Q: The target is a post-transcriptional regulator from Bacillales, with this sequence: MDMEGMSTAQLDENIQMMCNSKAEEFRLIGYENVTGKDIWNCVGSRYDKEGEPSLHKLVNDILSLKVTAFMNFMTISAYKGSTFD

The starting antibody Fv, numbered sequentially along each chain, is: VH: QVQLVQSGAEVKKPGSSVKVSCKASGGSFSDYPINWVRQAPGQGLEWMGGILAGHDKINYAQKFQGRVTITADKSTSTAYMELSSLRSEDTAVYYCARSLHKKFFPYGGMGVWGQGTTVTVSS VL: QSVLTQPPSASGTPGQRVTISCSGSSSNFEFLDINWYQQLPGTAPKLLIYDDNKRPSGVPDRFSGSKSGTSASLAISGLQSEDEADYYCAADSVIRPYIVFGGGIKLTVL

Predicted structure:
Amino acid sequence: MDMEGMSTAQLDENIQMMCNSKAEEFRLIGYENVTGKDIWNCVGSRYDKEGEPSLHKLVNDILSLKVTAFMNFMTISAYKGSTFD
Amino acid sequence: QVQLVQSGAEVKKPGSSVKVSCKASGGSFSDYPINWVRQAPGQGLEWMGGILAGHDKINYAQKFQGRVTITADKSTSTAYMELSSLRSEDTAVYYCARSLHKKFFPYGGMGVWGQGTTVTVSS
Amino acid sequence: QSVLTQPPSASGTPGQRVTISCSGSSSNFEFLDINWYQQLPGTAPKLLIYDDNKRPSGVPDRFSGSKSGTSASLAISGLQSEDEADYYCAADSVIRPYIVFGGGIKLTVL
């Protein structure tokens, strides 16, 4: 089904589910305290500089997020106390 | 130091419109979300909508969809909120507020607030 | 359609620690960013806490925020008379920009 046909509420729920699933993937490989919100914070931070993503880019960015990129984001965020200037 | 300065108080008749301005000075404008929040006398805070001018991204609270128009002029670093078809229950103080951080997906962490604009809708 | 519930009032005495609560009814509460605002009479709100537990520059460390389950809390240690104000929690959706405020809580310092 094309994601462009979804209501705004359905889109939010699907994005939350994908983020939660990615967080579970990272928990299964040993990153015990990862949440879906952490995943979204990591992925969404890209768009602060890149601008609004297409729906396909958003979905792909979540599904393809590598644990090494995620951990680098978490390390930088902890060091700065904020992920953005 | 960033400041938000709003236009002055207004008295309006029911059925008319009001347009409130919010000028940013001493800091960046277009890369920070600007939100509009109102507060009726003795009541709580109510979000109306927001704009990220650098990306031409505008979002409205569902309650105000169709009555509120939020715009911005990047060249003057000024945001505007226009509310149409005014009723007595629209009597409130209207605030603009800038997010603390640059965000494409605006957060409600509104770190800088205008002084407020009192709009009175008299019957 | 998030709804944030706050008790209408709270009180404390100077030097005490008080905790002000904010409850959500949505199963996605953990996905929301919770912000806290202080509003002194006749003034614009002031941001005290953003992103659940972070303080902006200039806010004393006696103000702290936390979030667990469907509840968020603002704690004020070393209560002072100037802390008498209205306090609002606000939820911000990180996926889609919209903001919901709680009803506010009047803190009285006795």
């Amino acid at each position: 089904m094309d994601m462009e046909g979804m209501s705004t509420a359905q889109l939010d729920e699907n994005i939350q589910m994908m983020c939660n699933s990615k967080a579970e993937e990272f928990r299964l490989i040993g990153y015990e305290n990862v949440t879906g919100k952490d995943i979204w914070n990591c992925v969404g931070s890209r768009y602060d500089k890149e601008g609004e993503p297409s729906l396909h880019k958003l979905v792909n960015d979540i599904l393809s997020l590598k644990v090494t990129a995620f951990m680098n984001f978490m390390t930088i965020s902890a060091y700065k106390g904020s992920t953005f200037d | 130091q960033v400041q938000l300065v709003q236009s002055g108080a207004e008295v309006k008749k029911p059925g008319s419109s009001v347009k409130v301005s919010c000028k940013a000075s001493g800091g960046s404008f277009s890369d920070y979300p600007i939100n509009w929040v109102r507060q009726a006398p003795g009541q709580g805070l109510e979000w109306m909508g927001g704009i990220l001018a650098g990306h031409d991204k505008i979002n409205y609270a569902q309650k105000f969809q169709g009555r509120v128009t939020i715009t911005a002029d990047k060249s003057t670093s000024t945001a505007y909120m226009e509310l149409s078809s005014l009723r007595s229950e629209d009597t409130a103080v209207y605030y603009c507020a800038r997010s603390l951080h640059k965000k494409f997906f605006p957060y409600g962490g509104m770190g800088v607030w205008g002084q407020g604009t009192t709009v009175t809708v008299s019957s | 359609q998030s709804v944030l519930t706050q008790p209408p009032s709270a009180s404390g005495t100077p030097g005490q620690r008080v905790t002000i609560s904010c409850s959500g009814s949505s199963s996605n509460f953990e996905f929301l960013d919770i912000n806290w605002y202080q509003q002194l009479p006749g003034t614009a709100p002031k941001l005290l806490i953003y992103d659940d537990n972070k303080r902006p520059s200039g806010v004393p460390d006696r103000f702290s925020g936390s979030k667990s389950g469907t509840s968020a809390s603002l704690a004020i240690s070393g209560l002072q008379s100037e802390d008498e104000a209205d306090y609002y929690c606000a939820a911000d959706s990180v996926i889609r920009p919209y903001i919901v405020f709680g009803g506010g809580i009047k803190l009285t310092v006795l």

A: Every structure and every effect on binding described here comes from computation, not from measurement.

Q: The first variant has tyrosine in place of light-chain Asn28 and leucine in place of both light-chain Phe31 and Ile95. On the target, Asn28 grazes Gln16, Phe31 lies against Gln16, Cys19, Asn20, Gly36 and Lys37, and Ile95 meets Asp12, Ile15, Gln16 and Trp40. What happens?

A: Computed binding goes down sharply, so the starting design remains the parent sequence. The complex cannot be modelled reliably. Losing an aromatic ring that spans so much helical surface is a plausible cause, but that substitution is not isolated.

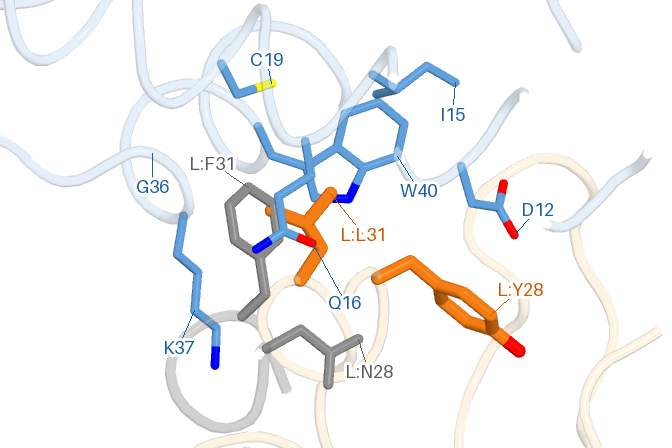
Leucine in place of light-chain Phe31 and tyrosine in place of light-chain Asn28 near target Gln16, Cys19 and Lys37, with old side chains gray, new ones orange and target residues blue. Here and below, any dashes link polar atoms that lie close in one sampled model; only those that persist from model to model count as bonds in the text.

Q: Next come glutamate in place of heavy-chain His101, asparagine in place of light-chain Asp33 and phenylalanine in place of light-chain Tyr98. His101 brushes target Phe84, Asp33 forms a salt bridge with target Lys37, and Tyr98 has no lasting contact. How does this rank?

A: About level with the parent sequence, which is kept. Asn33 hydrogen-bonds to target Lys37, while Glu101 and Phe98 have no stable partner. The hydrogen bond probably makes up for much of the salt bridge.

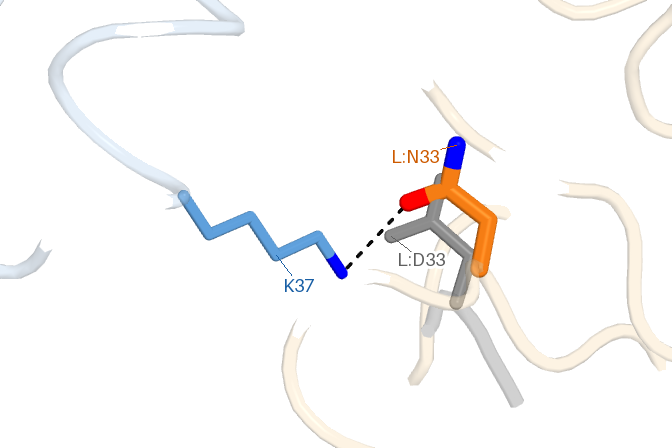
Asparagine in place of light-chain Asp33, beside target Lys37.

Q: What about asparagine in place of light-chain Asp33 alone, removing that CDR-L1 charge next to target Lys37?

A: It is predicted to be harmless, but is not adopted. The hydrogen bond forms again, suggesting that a neutral polar group suffices. The binder also moves, and heavy-chain Phe104 loses its contacts with target Asp48, Gly51 and Glu52 at no evident cost.

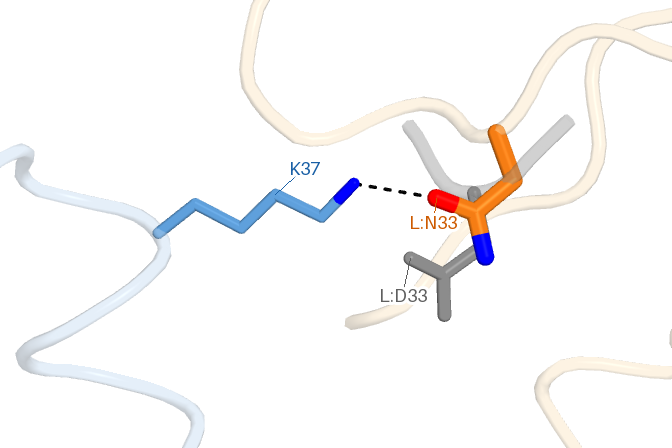
Target Lys37 with asparagine in place of light-chain Asp33.

Q: Consider valine in place of heavy-chain Lys102, leucine in place of heavy-chain Lys103 and tryptophan in place of light-chain Ile95. Both lysines skim target Asp48, Lys103 also skims target Thr83, and Ile95 sits among target Asp12, Ile15, Gln16 and Trp40. What is the result?

A: The variant underperforms in silico and is dropped. No dependable arrangement emerges, so any reason is tentative: tryptophan may be too bulky for the isoleucine's site, or removing positive charges near an acidic patch may hurt.

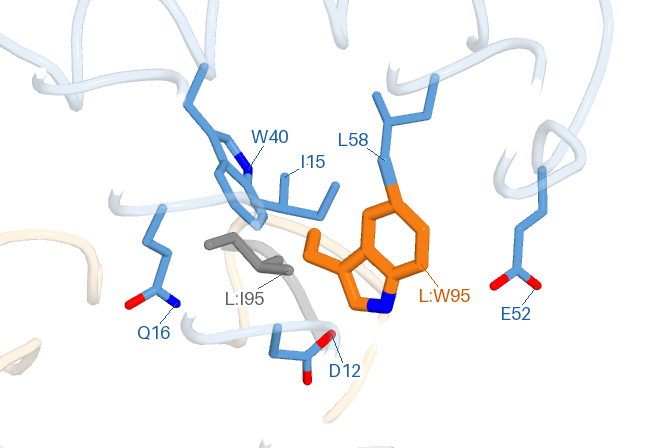
Tryptophan in place of light-chain Ile95, with target residues including Asp12, Ile15, Gln16 and Trp40.

Q: Now take arginine in place of heavy-chain His55, tyrosine in place of light-chain Phe31 and serine in place of light-chain Val94. His55 just reaches target Asp48 and Gly51, Phe31 covers the patch around target Cys19, and Val94 meets target Trp40 through packing and a backbone hydrogen bond. What follows?

A: Computed binding holds steady, and the parent sequence stays. Tyr31 hydrogen-bonds to target Asn20 and the backbone of target Gln16, but Ser94 and Arg55 make only faint contact. The binder shifts, and light-chain Leu32 and Asp52 lose their bonds to target Lys37. Gains and losses may cancel.

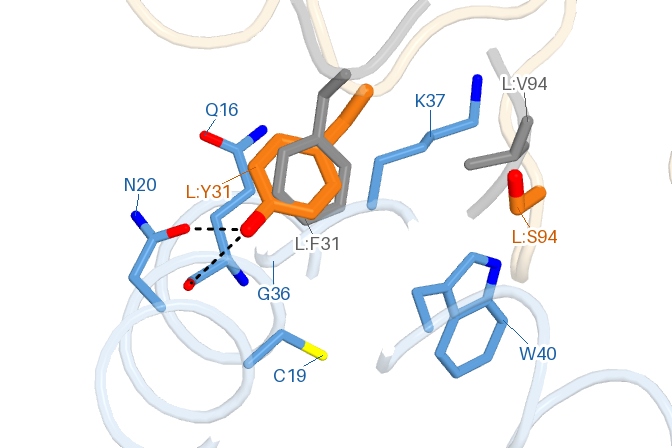
Tyrosine in place of light-chain Phe31 and serine in place of light-chain Val94, near target Gln16, Asn20, Lys37 and Trp40.

Q: Heavy-chain Phe104, in CDR-H3, rests against target Tyr47, Gly51 and Glu52 and makes a backbone hydrogen bond to target Asp48. What does leucine in place of Phe104 do?

A: The ranking hardly moves, so phenylalanine remains. Leucine keeps all those contacts despite some repositioning, which suggests that a hydrophobic side chain here need not be aromatic.

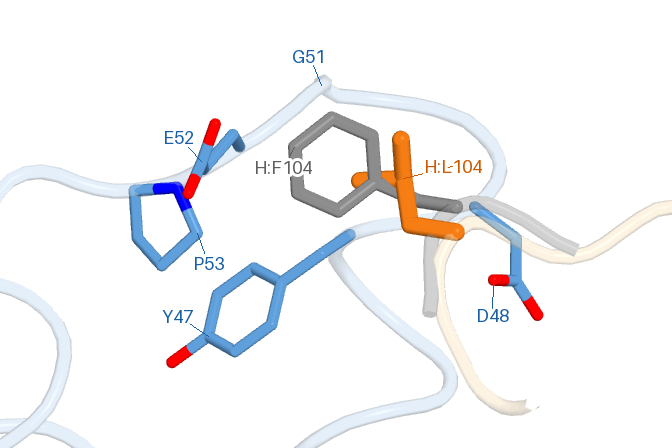
Leucine in place of heavy-chain Phe104, beside target Tyr47, Asp48, Gly51 and Glu52.

Q: Another variant has proline in place of heavy-chain Lys102, asparagine in place of light-chain Asp33 and leucine in place of light-chain Ile95. The originals respectively graze target Asp48, pair with target Lys37 and nestle by target Ile15 and Trp40. How does it fare?

A: The set is predicted to be harmless and is not carried forward. Pro102 makes no persistent contact, Asn33 hydrogen-bonds to target Lys37, and Leu95 keeps the isoleucine's partners. Leucine seems to fit, pointing to light-chain position 28 or 31 as the likelier trouble in the first variant.

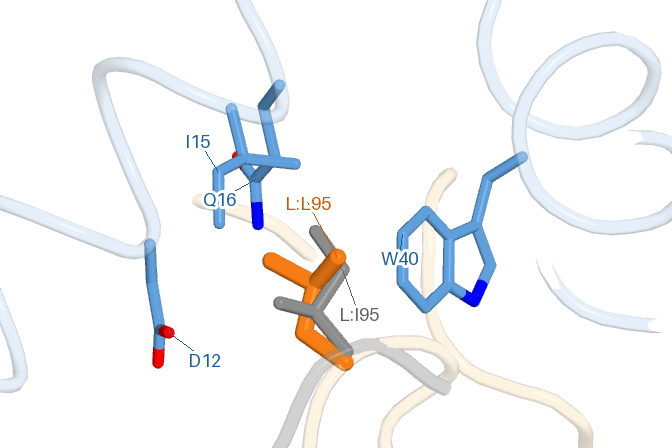
Leucine in place of light-chain Ile95, among target Asp12, Ile15, Gln16 and Trp40.

Q: What of serine in place of heavy-chain His101, tyrosine in place of heavy-chain Phe104 and leucine in place of light-chain Arg96? His101 lies near target Phe84, Phe104 engages target Tyr47, Asp48, Gly51 and Glu52, and Arg96 leans on target Thr8 and Asp12, forming a salt bridge with the latter.

A: There is no clear change in silico, and the parent sequence stands. In an altered pose, Ser101 is disengaged, Tyr104 keeps only target Tyr47, and Leu96 retains the packing without the salt bridge. Light-chain Tyr98 gains a hydrogen bond to target Asp12, which may help compensate.

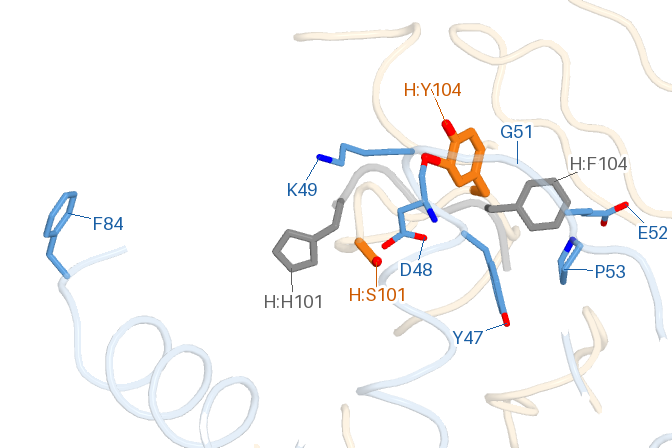
Tyrosine in place of heavy-chain Phe104 and serine in place of heavy-chain His101, with target Tyr47, Asp48, Glu52 and Phe84.

Q: And alanine in place of light-chain Val94, the CDR-L3 residue that contacts and hydrogen-bonds to target Trp40?

A: It ranks about the same, and valine is retained. Alanine only skims target Trp40, Asn41 and Gly44, but the binder resettles, bringing light-chain Phe31 against that tryptophan. Neighbouring residues can apparently cover for a smaller side chain.

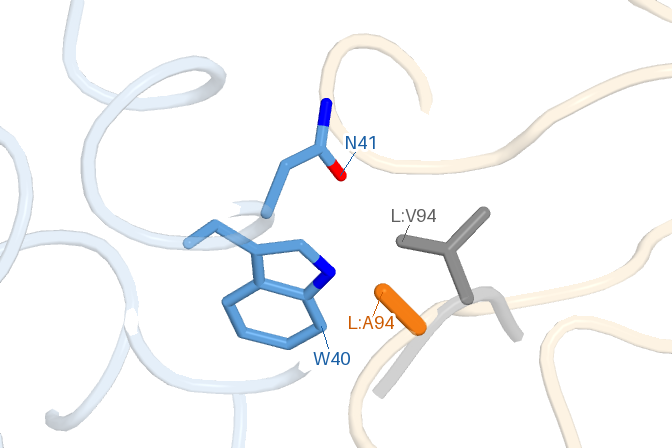
Alanine in place of light-chain Val94 near target Trp40 and Asn41, with the old binder overlaid on the new pose.

Q: Next are asparagine in place of heavy-chain His101, tryptophan in place of light-chain Asp52 and isoleucine in place of light-chain Lys54. His101 brushes target Phe84. In CDR-L2, Asp52 forms a salt bridge with target Lys37, and Lys54 grazes target Gly81 and Ser82. What is predicted?

A: The combination is predicted to be harmful and is discarded. Its placement is too uncertain to read contacts from. Exchanging a charge partner of target Lys37 for a large ring may be responsible, though the other substitutions could contribute.

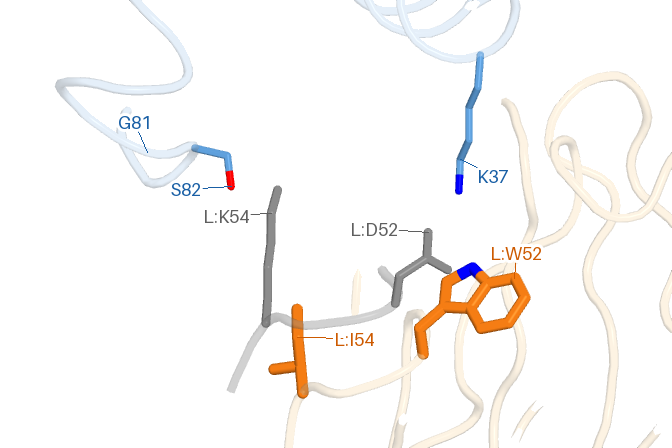
Tryptophan in place of light-chain Asp52 and isoleucine in place of light-chain Lys54, with target Lys37, Gly81 and Ser82.

Q: Light-chain Leu32 makes a backbone hydrogen bond to target Lys37, the lysine that light-chain Asp33 and Asp52 both pair with. What happens with glutamine in place of Leu32 and tyrosine in place of each aspartate?

A: This variant ranks far worse and is set aside, with no trustworthy model of the complex. Earlier variants tolerate losing either salt bridge, so the likely problem is losing both, crowding the lysine with rings, or the two together.

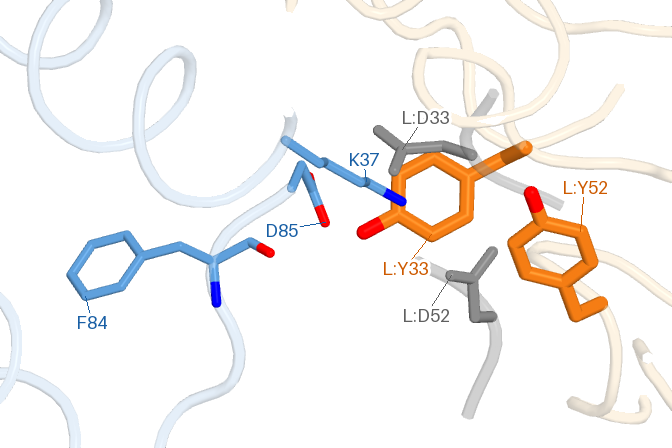
Tyrosine in place of light-chain Asp33 and Asp52, with target Lys37, Phe84 and Asp85.

Q: How about isoleucine in place of heavy-chain Phe104, aspartate in place of light-chain Glu30 and tyrosine in place of light-chain Leu32? Phe104 occupies the site by target Tyr47, Glu30 lightly touches target Lys37, and Leu32 has its backbone bond to that lysine.

A: Computed binding goes up, and this becomes the parent sequence. Ile104 keeps target Asp48, Gly51 and Glu52, while Asp30 and Tyr32 only graze target Lys37. As the binder shifts, heavy-chain Lys103 settles against target Asp48 and heavy-chain Phe105 against target Glu52. Closer seating of CDR-H3 may explain the gain, but no single substitution can be credited.

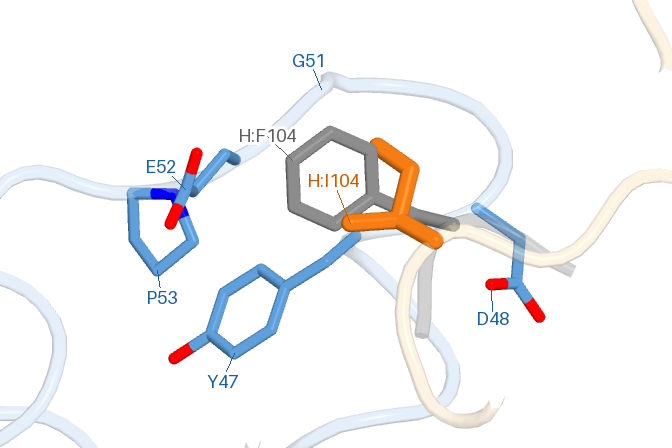
Isoleucine in place of heavy-chain Phe104, beside target Tyr47, Asp48, Gly51 and Glu52.

Q: On that parent sequence, take tyrosine in place of heavy-chain His55, arginine in place of heavy-chain Lys57 and glutamate in place of light-chain Asp30. In CDR-H2, His55 skims target Asp48 and Gly51, and Lys57 forms a salt bridge with target Glu52. Asp30 brushes target Lys37. How does it compare?

A: It underperforms in silico and is not kept. Yet Tyr55 rests on target Gly51, Arg57 preserves the salt bridge, and Glu30 hydrogen-bonds to target Thr35 and the backbone of target Gly36 and Lys37. These contacts do not explain the decline.

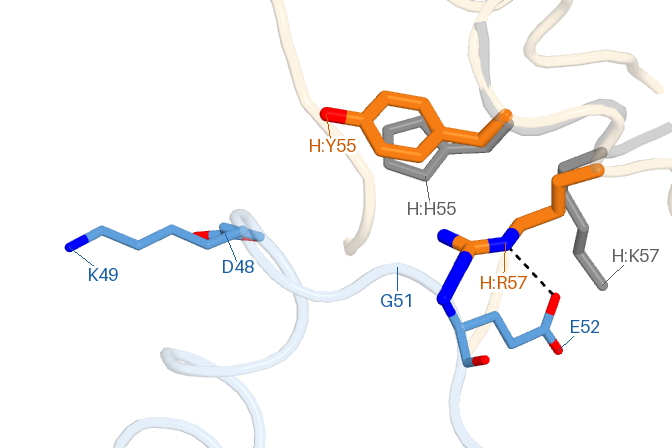
Tyrosine in place of heavy-chain His55 and arginine in place of heavy-chain Lys57, with target Asp48, Lys49, Gly51 and Glu52.

Q: Now come valine in place of heavy-chain Phe105, leucine in place of light-chain Asp30 and valine in place of light-chain Ile95. Phe105 spans target Trp40, Glu52 and Pro53, Asp30 lies near target Lys37, and Ile95 contacts target Ile15, Gln16 and Trp40. What is the effect?

A: The modelled interface deteriorates, leaving the parent sequence unchanged. Leu30 lies against target Lys37 and Val95 still reaches target Ile15 and Trp40, but Val105 scarcely meets the tryptophan. The binder moves, and light-chain Arg96 loses its salt bridge. Valine is probably too short to replace the phenylalanine, although that substitution is not tested alone.

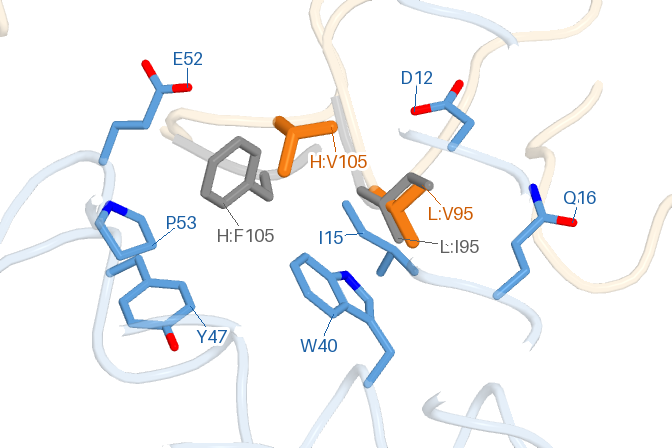
Valine in place of both light-chain Ile95 and heavy-chain Phe105, near target Ile15, Trp40, Glu52 and Pro53.

Q: Heavy-chain Pro106, in CDR-H3, has no lasting contact with the target. What does serine in place of Pro106 do?

A: Computed binding goes up markedly, and serine enters the parent sequence. It has no stable target contact either. Light-chain Val94 gains packing against target Lys37, while heavy-chain Lys57 and light-chain Ile95 lose some, which hardly accounts for so large an effect. Removing proline's backbone restriction may let the loop position its neighbours better.

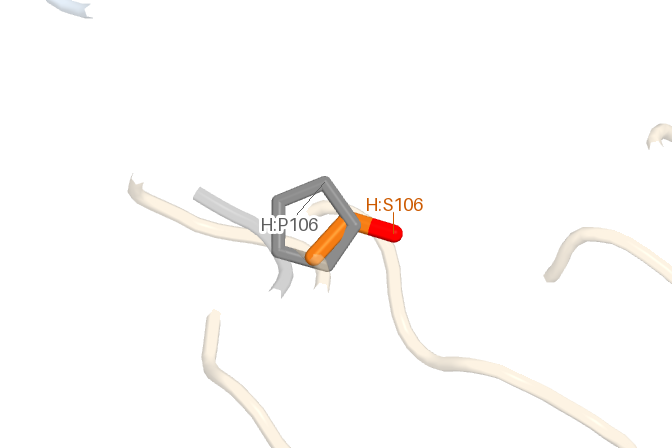
Serine in place of heavy-chain Pro106, with no target residue near enough to show.

Q: In this background, what comes of asparagine in place of light-chain Asp33, which still forms its salt bridge with target Lys37?

A: The ranking is essentially unchanged, and aspartate stays. A hydrogen bond again replaces the salt bridge, supporting the inference that polarity is enough here.

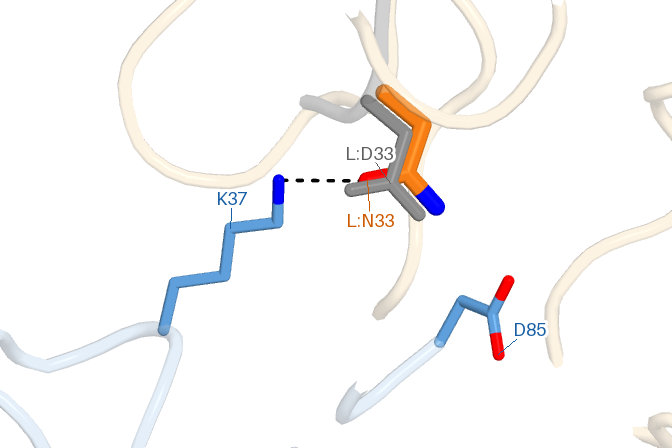
Asparagine in place of light-chain Asp33, with target Lys37 and Asp85.

Q: What about isoleucine in place of heavy-chain Gly54, proline in place of heavy-chain Lys102 and leucine in place of light-chain Ser93? Lys102 grazes target Asp48, and the others have no regular contact.

A: Together they are predicted to be helpful, and all are kept. Ile54 has no steady partner, Pro102 skims target Asp48, and Leu93 brushes target Asp12 and Gln16. Nearby, heavy-chain His55 now presses on target Gly51, and light-chain Ile95 regains target Ile15. The benefit may come through loop shape, but cannot be assigned to one substitution.

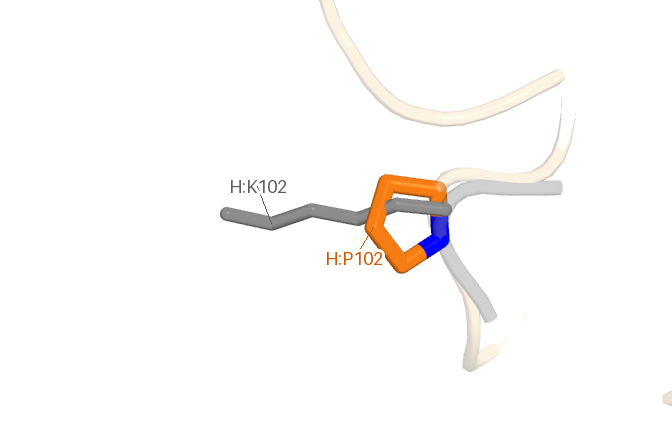
Proline in place of heavy-chain Lys102, with no target residue within drawing range.

Q: Which design ranks best overall?

A: That latest variant, which ranks far better than the start: VH: QVQLVQSGAEVKKPGSSVKVSCKASGGSFSDYPINWVRQAPGQGLEWMGGILAIHDKINYAQKFQGRVTITADKSTSTAYMELSSLRSEDTAVYYCARSLHPKIFSYGGMGVWGQGTTVTVSS VL: QSVLTQPPSASGTPGQRVTISCSGSSSNFDFYDINWYQQLPGTAPKLLIYDDNKRPSGVPDRFSGSKSGTSASLAISGLQSEDEADYYCAADLVIRPYIVFGGGIKLTVL

It carries heavy-chain Ile54, Pro102, Ile104 and Ser106 and light-chain Asp30, Tyr32 and Leu93, and its interface is predicted with confidence.

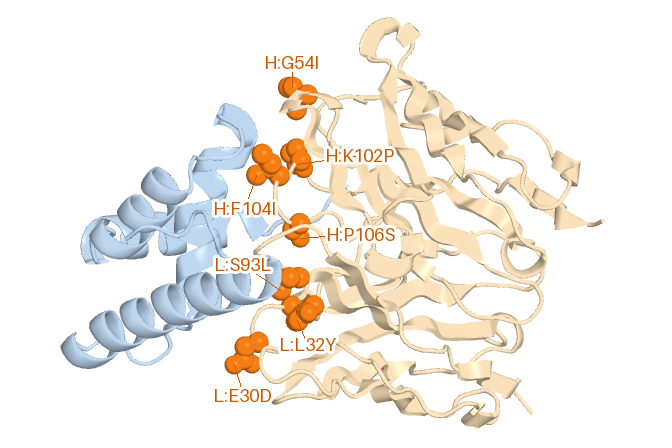
The whole final complex, with the target pale blue, the binder pale orange and side chains that differ from the start as orange spheres.

Q: What does this target want from a binder?

A: The predictions favor hydrophobic cover on and around target Trp40: an aromatic ring at heavy-chain 105 and a medium aliphatic side chain at light-chain 95, with smaller residues tolerated at light-chain 94. Light-chain 31 suits phenylalanine or tyrosine against the target's helices. Target Lys37 is best met by compact acidic or polar partners, namely aspartate at light-chain 52 and aspartate or asparagine at light-chain 33.

Heavy-chain 104 suits a hydrophobic residue, with its backbone bonded to target Asp48. Heavy-chain Lys57 and light-chain Arg96 complement target Glu52 and Asp12, though the arginine's charge appears replaceable. Loop residues outside the contact surface count too, since serine in place of heavy-chain Pro106 gives the clearest computed gain.

The predictions argue against bulky rings at light-chain 33, 52 and 95 and against shrinking light-chain Phe31 or heavy-chain Phe105, although each of these cautions rests on variants with several substitutions.